Reshaping a minibinder against carbon monoxide dehydrogenase subunit G

The target was carbon monoxide dehydrogenase subunit G from Rhodospirillales, possibly a single domain of it: MDITGTHSVPGPRDRVFAALCDPAVLMRCIPVLEEMERLSATDYAARVRTTLGPMKARFSGRLRLEPEDGAHRYRLFAQGNGGLAGAVKGEALVVLEEADGRTLLTYSLSVALGGAVGRLAVKLVQAKTDRVLAGFFERFAEEITEEIDDPRG

The starting design was a helical minibinder of 89 residues: SEFEEAKEYFRKELKKLFKQFKKRKGGVKVSKEMKEEVKKYPKAAEEVAEKLSDKAVEKIDEEDSEEFLELEFEISLLLVLLEEVEKEQ

This is the structural model for those sequences.
């Protein structure tokens, strides 16, 4: 499952990056994120709960963030267990480009899903994930505006 | 054929189970007969699930609709039953 997108969010790149690394911000922006803890500068533990009809999917796992070009480009590696969805393994590339007081975020997400979900419903999961990401960026923009208040407007 | 009859059986049972789901806040009971039919014709269940999934993608813009809710319910139920069959093998 491969998903790409580009979003413009308010604020300078360093503040956008700091917010993306903040579990409290992410938990406010991702309703299905049940728990998230920063274990080190690069490692996190997380738990996600969501549903597909009567089926409950709870993912528990680890994330590792690897900067590739300072605060400009980052790779994310994730793996965990999703019960009926089986093992989950993911990789993302995130590129942040600052212009005119805003940050353009470009992402490429690759996810491997196990079990029947990965074989028979991957296109549906991809479509739902695209919508979840759009909602995330809407809420994330609001969070950054509240945290990075510009007195000059 | 028995394969096409199995697919029709699954479509009918899934609709009945969705009506049950709507009436009750809670789980649905999947009959032993349906579980045995998935064991006997897992590929028929897979074909039904795949077609339902294609329909759900087409209607993703209406994911709050009852039609989409029914598709999602039927897909997830078939996926659960298919996973149970694989674990027993």
């Amino acid at each position: 499952m491969d998903i790409t997108g580009t979003h413009s969010v308010p604020g300078p790149r360093d503040r956008v990056f700091a917010a993306l690394c903040d579990p409290a911000v992410l938990m406010r922006c991702i309703p299905v994120l049940e728990e998230m803890e920063r274990l080190s500068a690069t490692d996190y533990a997380a738990r996600v709960r969501t549903t597909l009809g009567p089926m409950k999917a709870r993912f528990s796992g680890r994330l590792r963030l690897e900067p590739e070009d300072g605060a400009h480009r980052y790779r994310l590696f994730a793996q965990g267990n999703g019960g009926l969805a089986g093992a989950v393994k993911g990789e993302a590339l995130v590129v942040l480009e600052e212009a005119d007081g805003r940050t353009l975020l470009t992402y490429s997400l690759s996810v491997a899903l196990g079990g029947a979900v990965g074989r028979l419903a991957v296109k549906l999961v991809q479509a739902k994930t695209d919508r979840v990401l759009a909602g995330f960026f809407e809420r994330f923009a609001e969070e950054i505006t509240e945290e990075i208040d510009d007195p000059r407007g | 054929s028995e394969f096409e009859e199995a697919k029709e059986y699954f479509r009918k049972e899934l609709k009945k189970l969705f009506k049950q789901f709507k009436k009750r806040k809670g789980g649905v009971k999947v009959s032993k007969e349906m579980k045995e039919e998935v064991k006997k014709y897992p590929k028929a269940a897979e074909e039904v699930a795949e077609k339902l999934s294609d329909k759900a993608v087409e209607k993703i813009d209406e994911e709050d609709s009852e039609e989409f809710l029914e598709l999602e319910f039927e897909i997830s139920l078939l996926l659960v039953l298919l996973e149970e069959v694989e674990k027993e093998q």

The site had a largely nonpolar middle, formed by the target's L52, P54, M55 and L84 and by a helical stretch carrying A116, V117, L120, A121 and L124. The target's basic R119, K123, K128 and R131 bordered it. The binder met this surface mainly with helices 3 and 4 and the loop between them. All structures and outcomes here were predicted by computer, and none was checked by experiment. Each design was built on the best one so far, called the template, and compared with it.

Design 1. The swaps were E to K at position 63 and E to Q at position 72. Both glutamates had formed salt bridges to the target's K128, while E63 also paired with its R131 and E72 lay against its L52 and G53. The design was predicted to bind much more weakly, and no reliable binding arrangement emerged. Removing negative charge and adding a lysine beside a basic patch probably spoiled the electrostatic match.

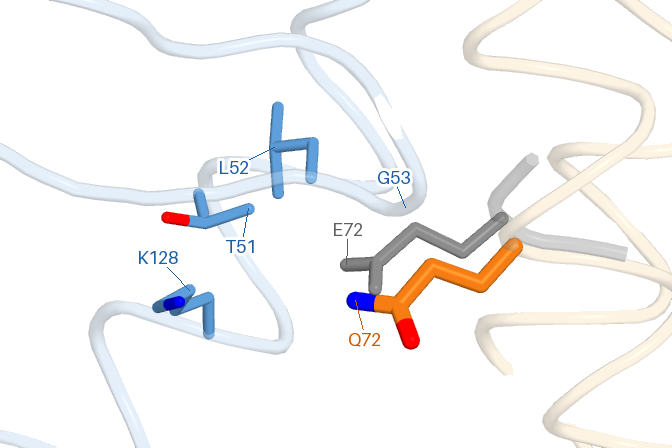
E to Q at position 72 near target L52, G53 and K128, with the old side chain gray, the new one orange and target residues blue. Each close-up shows one of several predicted models, with close polar atoms joined by dashes; a bond that most other predictions lack is treated as absent in the text.

Design 2. Next came E to R at position 50, A to M at 56, I to M at 60 and E to D at 72. On the target, E50 had touched L120, A56 L124, I60 R131, and E72 L52, G53 and K128. Predicted binding was far weaker. Both methionines made contact and D72 kept the salt bridge, but R50 only grazed the target's R119 and L120. The binder's F68 also left L124, and S76 lost its hydrogen bond. Like charges at R50 and R119, or a shifted helix 4, may have been responsible.

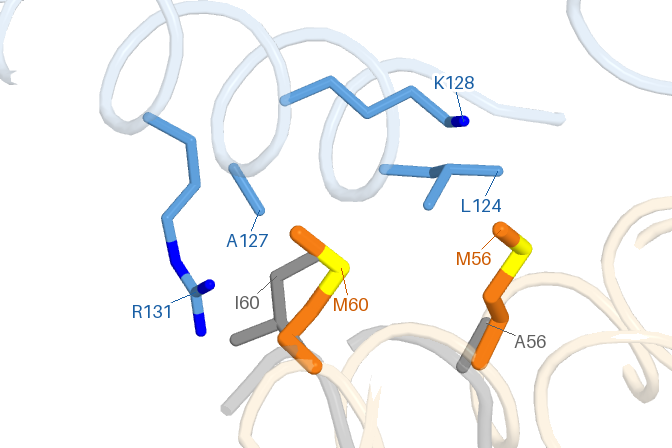
I to M at position 60 and A to M at 56, with target L124, A127, K128 and R131.

Design 3. This design combined S to V at position 53, I to Y at 75, L to V at 79 and E to Y at 83. S53 and E83 had hydrogen-bonded to the target's backbone at L120 and A116. I75 had skimmed its A121 and L124, and L79 had sat against its A116, V117 and L120. The result was predicted to bind much more weakly. V53, Y75 and Y83 found nonpolar contacts, but both hydrogen bonds disappeared and V79 hardly reached the target. The shorter valine plausibly left that patch underfilled.

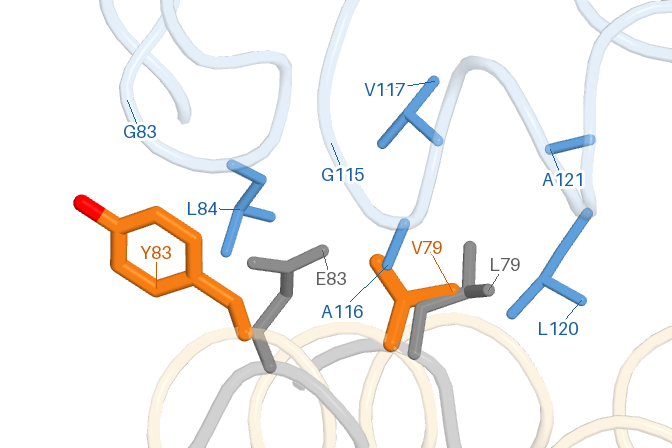
L to V at position 79 and E to Y at 83, with target G83, L84, A116, V117 and L120.

Design 4. The swaps were K to M at position 7, K to E at 29, E to L at 50 and I to V at 75. Neither lysine had held a lasting contact, E50 had rested on the target's L120, and I75 had brushed its A121 and L124. This design was predicted to bind more tightly, and it became the template. The swapped positions kept their contact patterns, although the binder's E83 lost some packing. Leucine likely suited L120 better than a charged side chain did, and losing two lysines may have helped beside a basic site, but no swap was isolated.

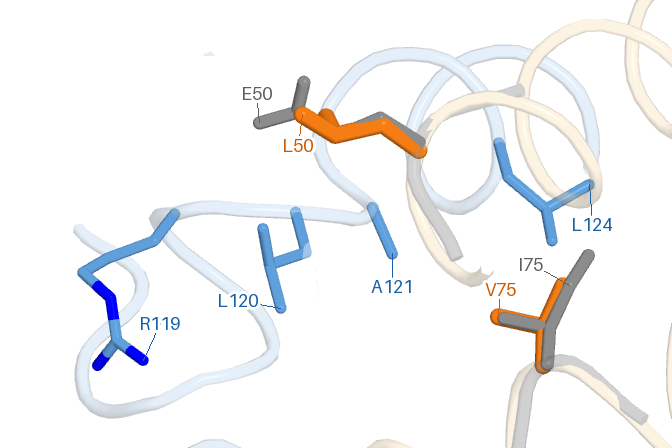
E to L at position 50 and I to V at 75, with target R119, L120, A121 and L124.

Design 5. Here L to F at position 79 accompanied E to Y at 83. L79 had covered the target's A116, V117 and L120, and E83 had bonded to the A116 backbone. The pair was predicted to bind far more weakly. F79 traded the target's A116 for A121, and Y83 lay on its L84 without the hydrogen bond. The rings may have been too bulky for this end of the site.

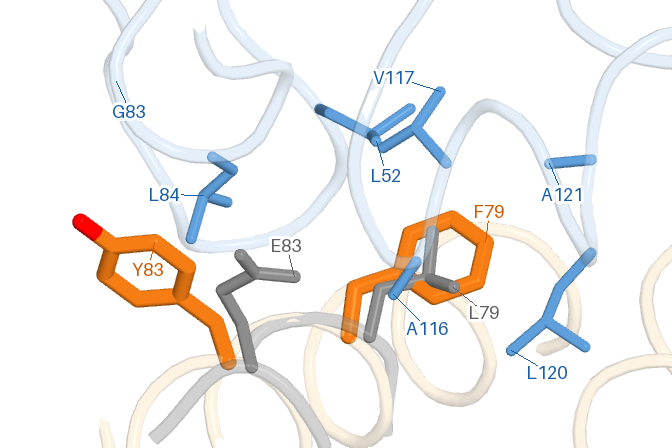
L to F at position 79 and E to Y at 83, with target L84, A116, V117, L120 and A121.

Design 6. The swaps were F to M at position 21, L to Q at 50, I to A at 60 and E to K at 86. On the target, F21 had touched P54, L50 L120, and I60 A127, K128 and R131, while E86 had paired with R119. Much weaker binding was predicted, with no dependable placement of the binder. Reduced nonpolar cover and a lysine facing R119 could both have contributed.

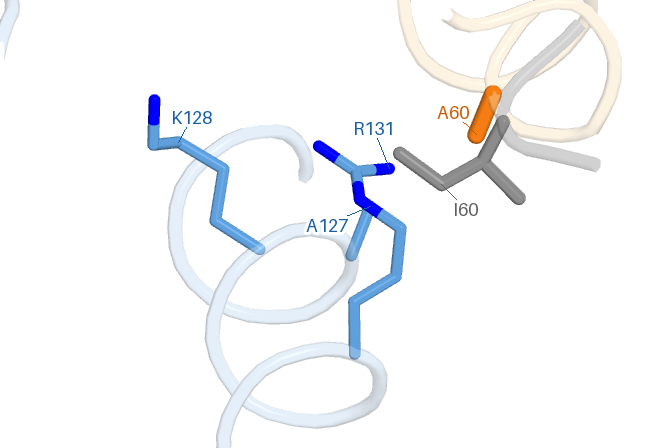
I to A at position 60, with target A127, K128 and R131.

Design 7. S to N at position 53 came with E to D at 83. In this template, S53 had only brushed the target's L120, A121 and L124, and E83 had bonded to its A116 backbone. The design was predicted to bind more weakly. N53 met the target's A121 and D83 its L84, but the hydrogen bond went, and the binder's L79 slipped off V117. A new salt bridge from binder D54 to target K123 did not compensate. Aspartate was perhaps too short to reach the backbone, leaving its charge beside a leucine.

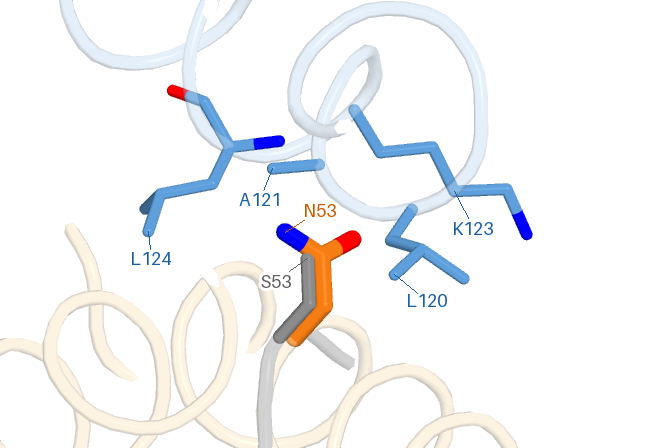
S to N at position 53, with target L120, A121, K123 and L124.

Design 8. This one joined F to V at position 21, I to M at 60, L to F at 79 and L to F at 82. On the target, F21 had touched P54, I60 A127, K128 and R131, and L79 A116, V117 and L120, which L82 had also grazed. Binding was predicted to be much weaker. V21 lost contact, M60 kept only A127, F79 added A121, and F82 stayed marginal. The binder's E83 and E86 lost their hydrogen bond and salt bridge, suggesting that the rings had displaced the end of helix 4.

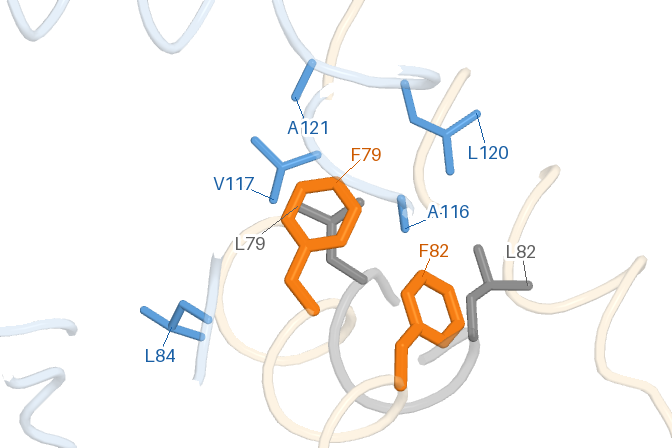
L to F at positions 79 and 82, with target L84, A116, V117, L120 and A121.

Design 9. The swaps were A to E at position 49, E to G at 72, L to H at 77 and L to I at 79. A49 had skimmed the target's L120, and L77 had made no stable contact. E72 had engaged the target's L52, G53 and K128, and L79 its A116, V117 and L120. This combination was predicted to bind far more weakly, and its position on the target was uncertain. Losing the K128 salt bridge was one plausible cause, and placing a charge near L120 was another.

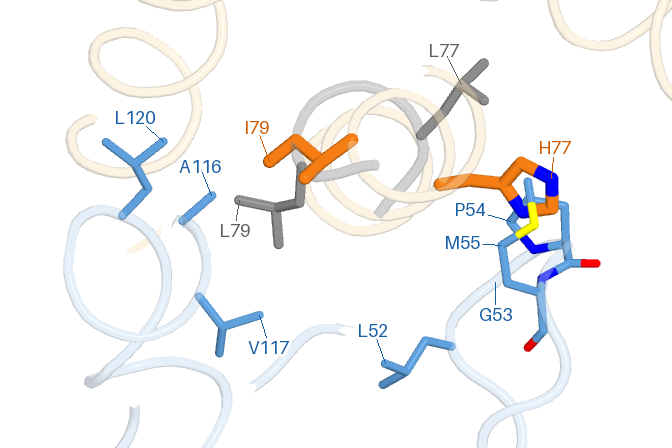
L to I at position 79 and L to H at 77, overlaid on the template's pose, with target P54, M55, A116, V117 and L120.

Design 10. A to S at position 56 was paired with L to Y at 79. A56 had leaned on the target's L124, and L79 on its A116, V117 and L120. The prediction was for much weaker binding, without a trustworthy complex. Both swaps put hydroxyl groups against nonpolar surface, which was probably costly, and tyrosine also added bulk.

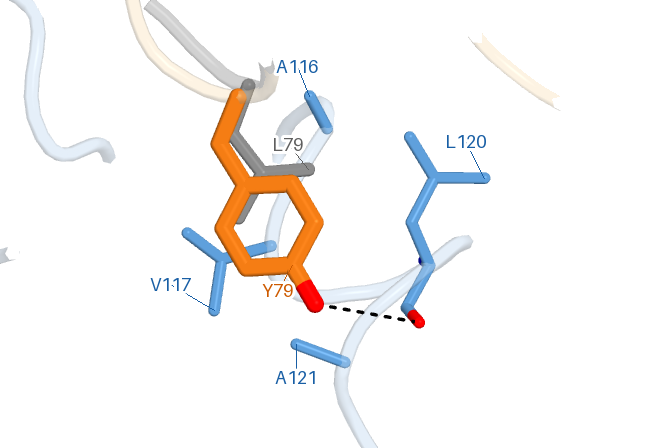
L to Y at position 79, with target A116, V117, L120 and A121.

Design 11. The swaps were F to A at position 21, F to M at 68, S to A at 76 and E to L at 83. The phenylalanines had touched the target's P54 and L124 respectively, while S76 and E83 had bonded to its backbone at L52 and A116. The design was predicted to bind much more weakly. A76 reached the target's P54 and L83 its L84 and V117, but A21 and M68 made no lasting contact. The new packing apparently could not offset the loss of the rings and hydrogen bonds.

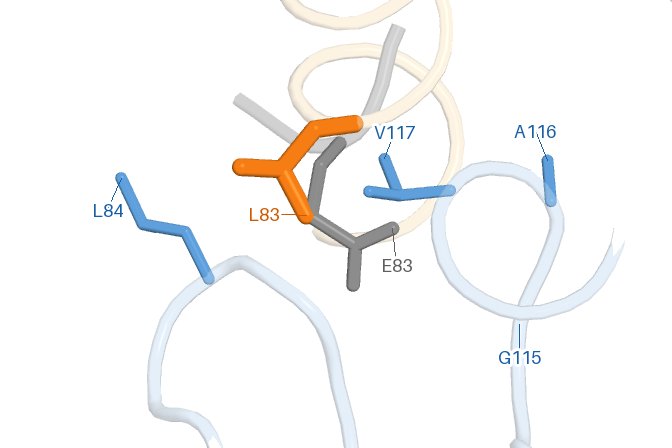
E to L at position 83, with target L84, G115, A116 and V117.

Design 12. This design made L to F at position 50, I to D at 60, D to S at 61 and E to L at 86. L50 had rested on the target's L120, and I60 on its A127, K128 and R131. D61 and E86 had paired with its R131 and R119. Predicted binding weakened sharply, and no convincing arrangement was found. Both arginines lost acidic partners, and aspartate at 60 was probably a poor substitute for isoleucine's packing.

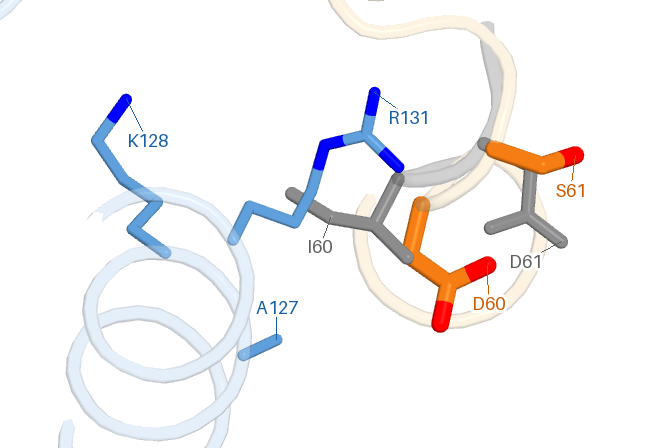
I to D at position 60 and D to S at 61, overlaid on the template's pose, with target A127, K128 and R131.

Design 13. A to L at position 56 went with L to A at 79. A56 had touched the target's L124, and L79 its A116, V117 and L120. The pair was predicted to bind far more weakly, leaving the binder's placement unresolved. Leucine may have crowded L124, alanine may have left a cavity, or both.

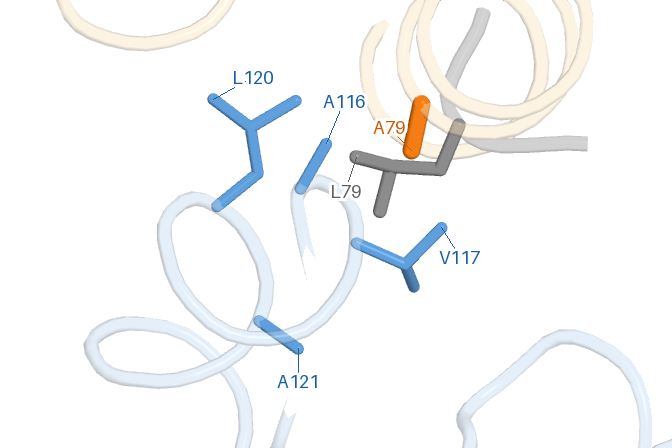
L to A at position 79, with target A116, V117, L120 and A121.

Design 14. The swaps were M to F at position 34 and S to G at 76. M34 had no regular contact with the target, whereas S76 had lain against its L52 and bonded to that residue's backbone. Tighter binding was predicted, making this the new template. F34 stayed out of the interface, and G76 only brushed the target's L52, P54 and M55. However, the binder's L77 replaced F21 on P54, S53 regained its bond to the L120 backbone, and E83 settled against A116. Glycine may have let helix 4 sit closer, though an effect of F34 on the binder's fold could not be excluded.

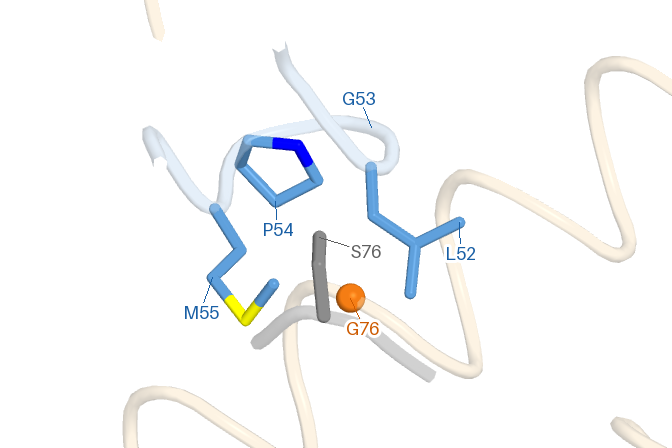
S to G at position 76, with target L52, G53, P54 and M55.

Design 15. This design combined A to I at position 49, S to T at 53, V to M at 80 and E to I at 83. A49 had grazed the target's L120, S53 had bonded to that residue's backbone, and V80 had touched its M55. E83 had contacted the target's L84, G115 and A116, with a hydrogen bond to the last. The design was predicted to bind more tightly and took over as template. On the target, I49 now pressed on L120, M80 spanned P54 and M55, and I83 lay on L84 and A116. T53 kept its hydrogen bond while adding A121, K123 and L124, and the binder's D54 paired with K123. Together, the broader packing seemed to outweigh the bond lost at 83.

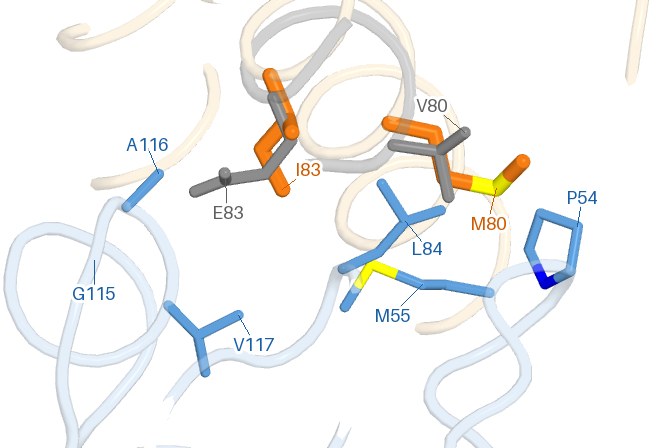
E to I at position 83 and V to M at 80, with target P54, M55, L84 and A116.

Design 16. The swaps were I to N at position 49, V to N at 57, L to Y at 79 and I to E at 83. On the target, I49 had covered L120; V57 K123, L124 and A127; L79 M55, A116, V117 and L120; and I83 L84 and A116. Far weaker binding was predicted, with no credible docked structure. Every swap brought a polar group onto a largely nonpolar contact, which likely undermined the interface's middle.

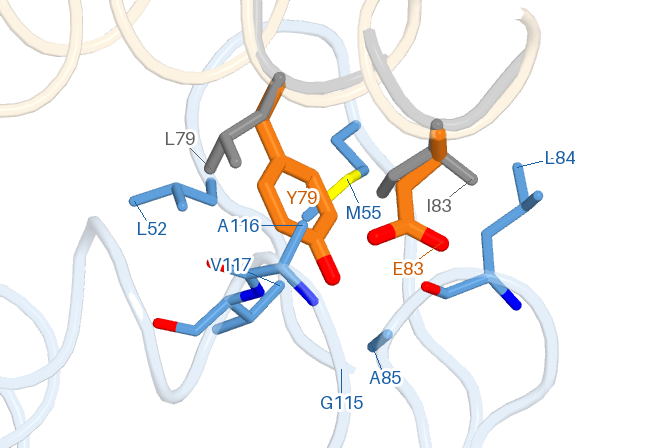
L to Y at position 79 and I to E at 83, overlaid on the template's pose, with target M55, L84, A116 and V117.

The best overall was design 15, which also carried the swaps from designs 4 and 14. It was predicted to bind much more tightly than the start, with a confidently modelled interface.

Its sequence was: SEFEEAMEYFRKELKKLFKQFKKRKGGVEVSKEFKEEVKKYPKAAEEVILKLTDKAVEKIDEEDSEEFLELEFEVGLLLMLLIEVEKEQ

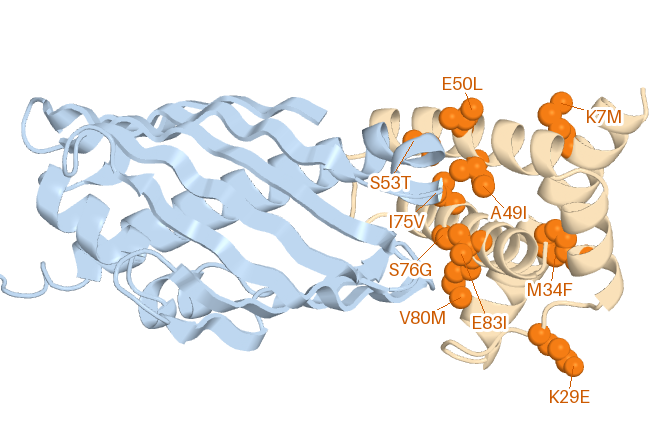
The whole final complex, with the target pale blue, the binder pale orange and side chains that differ from the start as orange spheres.

Because swaps always came in groups, the lessons for single positions remained inferences. On helix 3, the predictions favored aliphatic I49 and L50 over the target's L120, with small A56 and V57 against its L124. Threonine at 53 supplied both packing and a backbone hydrogen bond. On helix 4, they favored F68 against the target's L124, glycine at 76, and nonpolar F73, L77 and M80 around its P54. Leucine at 79 and isoleucine at 83 covered the patch around the target's A116.

At the rim, the predictions favored acidic binder residues: E46 and E86 for the target's R119, D54 for K123, E72 for K128, and D61 and E63 for R131, with I60 packed alongside. They argued against removing or reversing those charges, adding polar groups to the nonpolar middle, enlarging position 56, or placing rings at 79 and 83. Every design that replaced L79, whether with a smaller, larger or differently branched side chain, was predicted to bind much more weakly.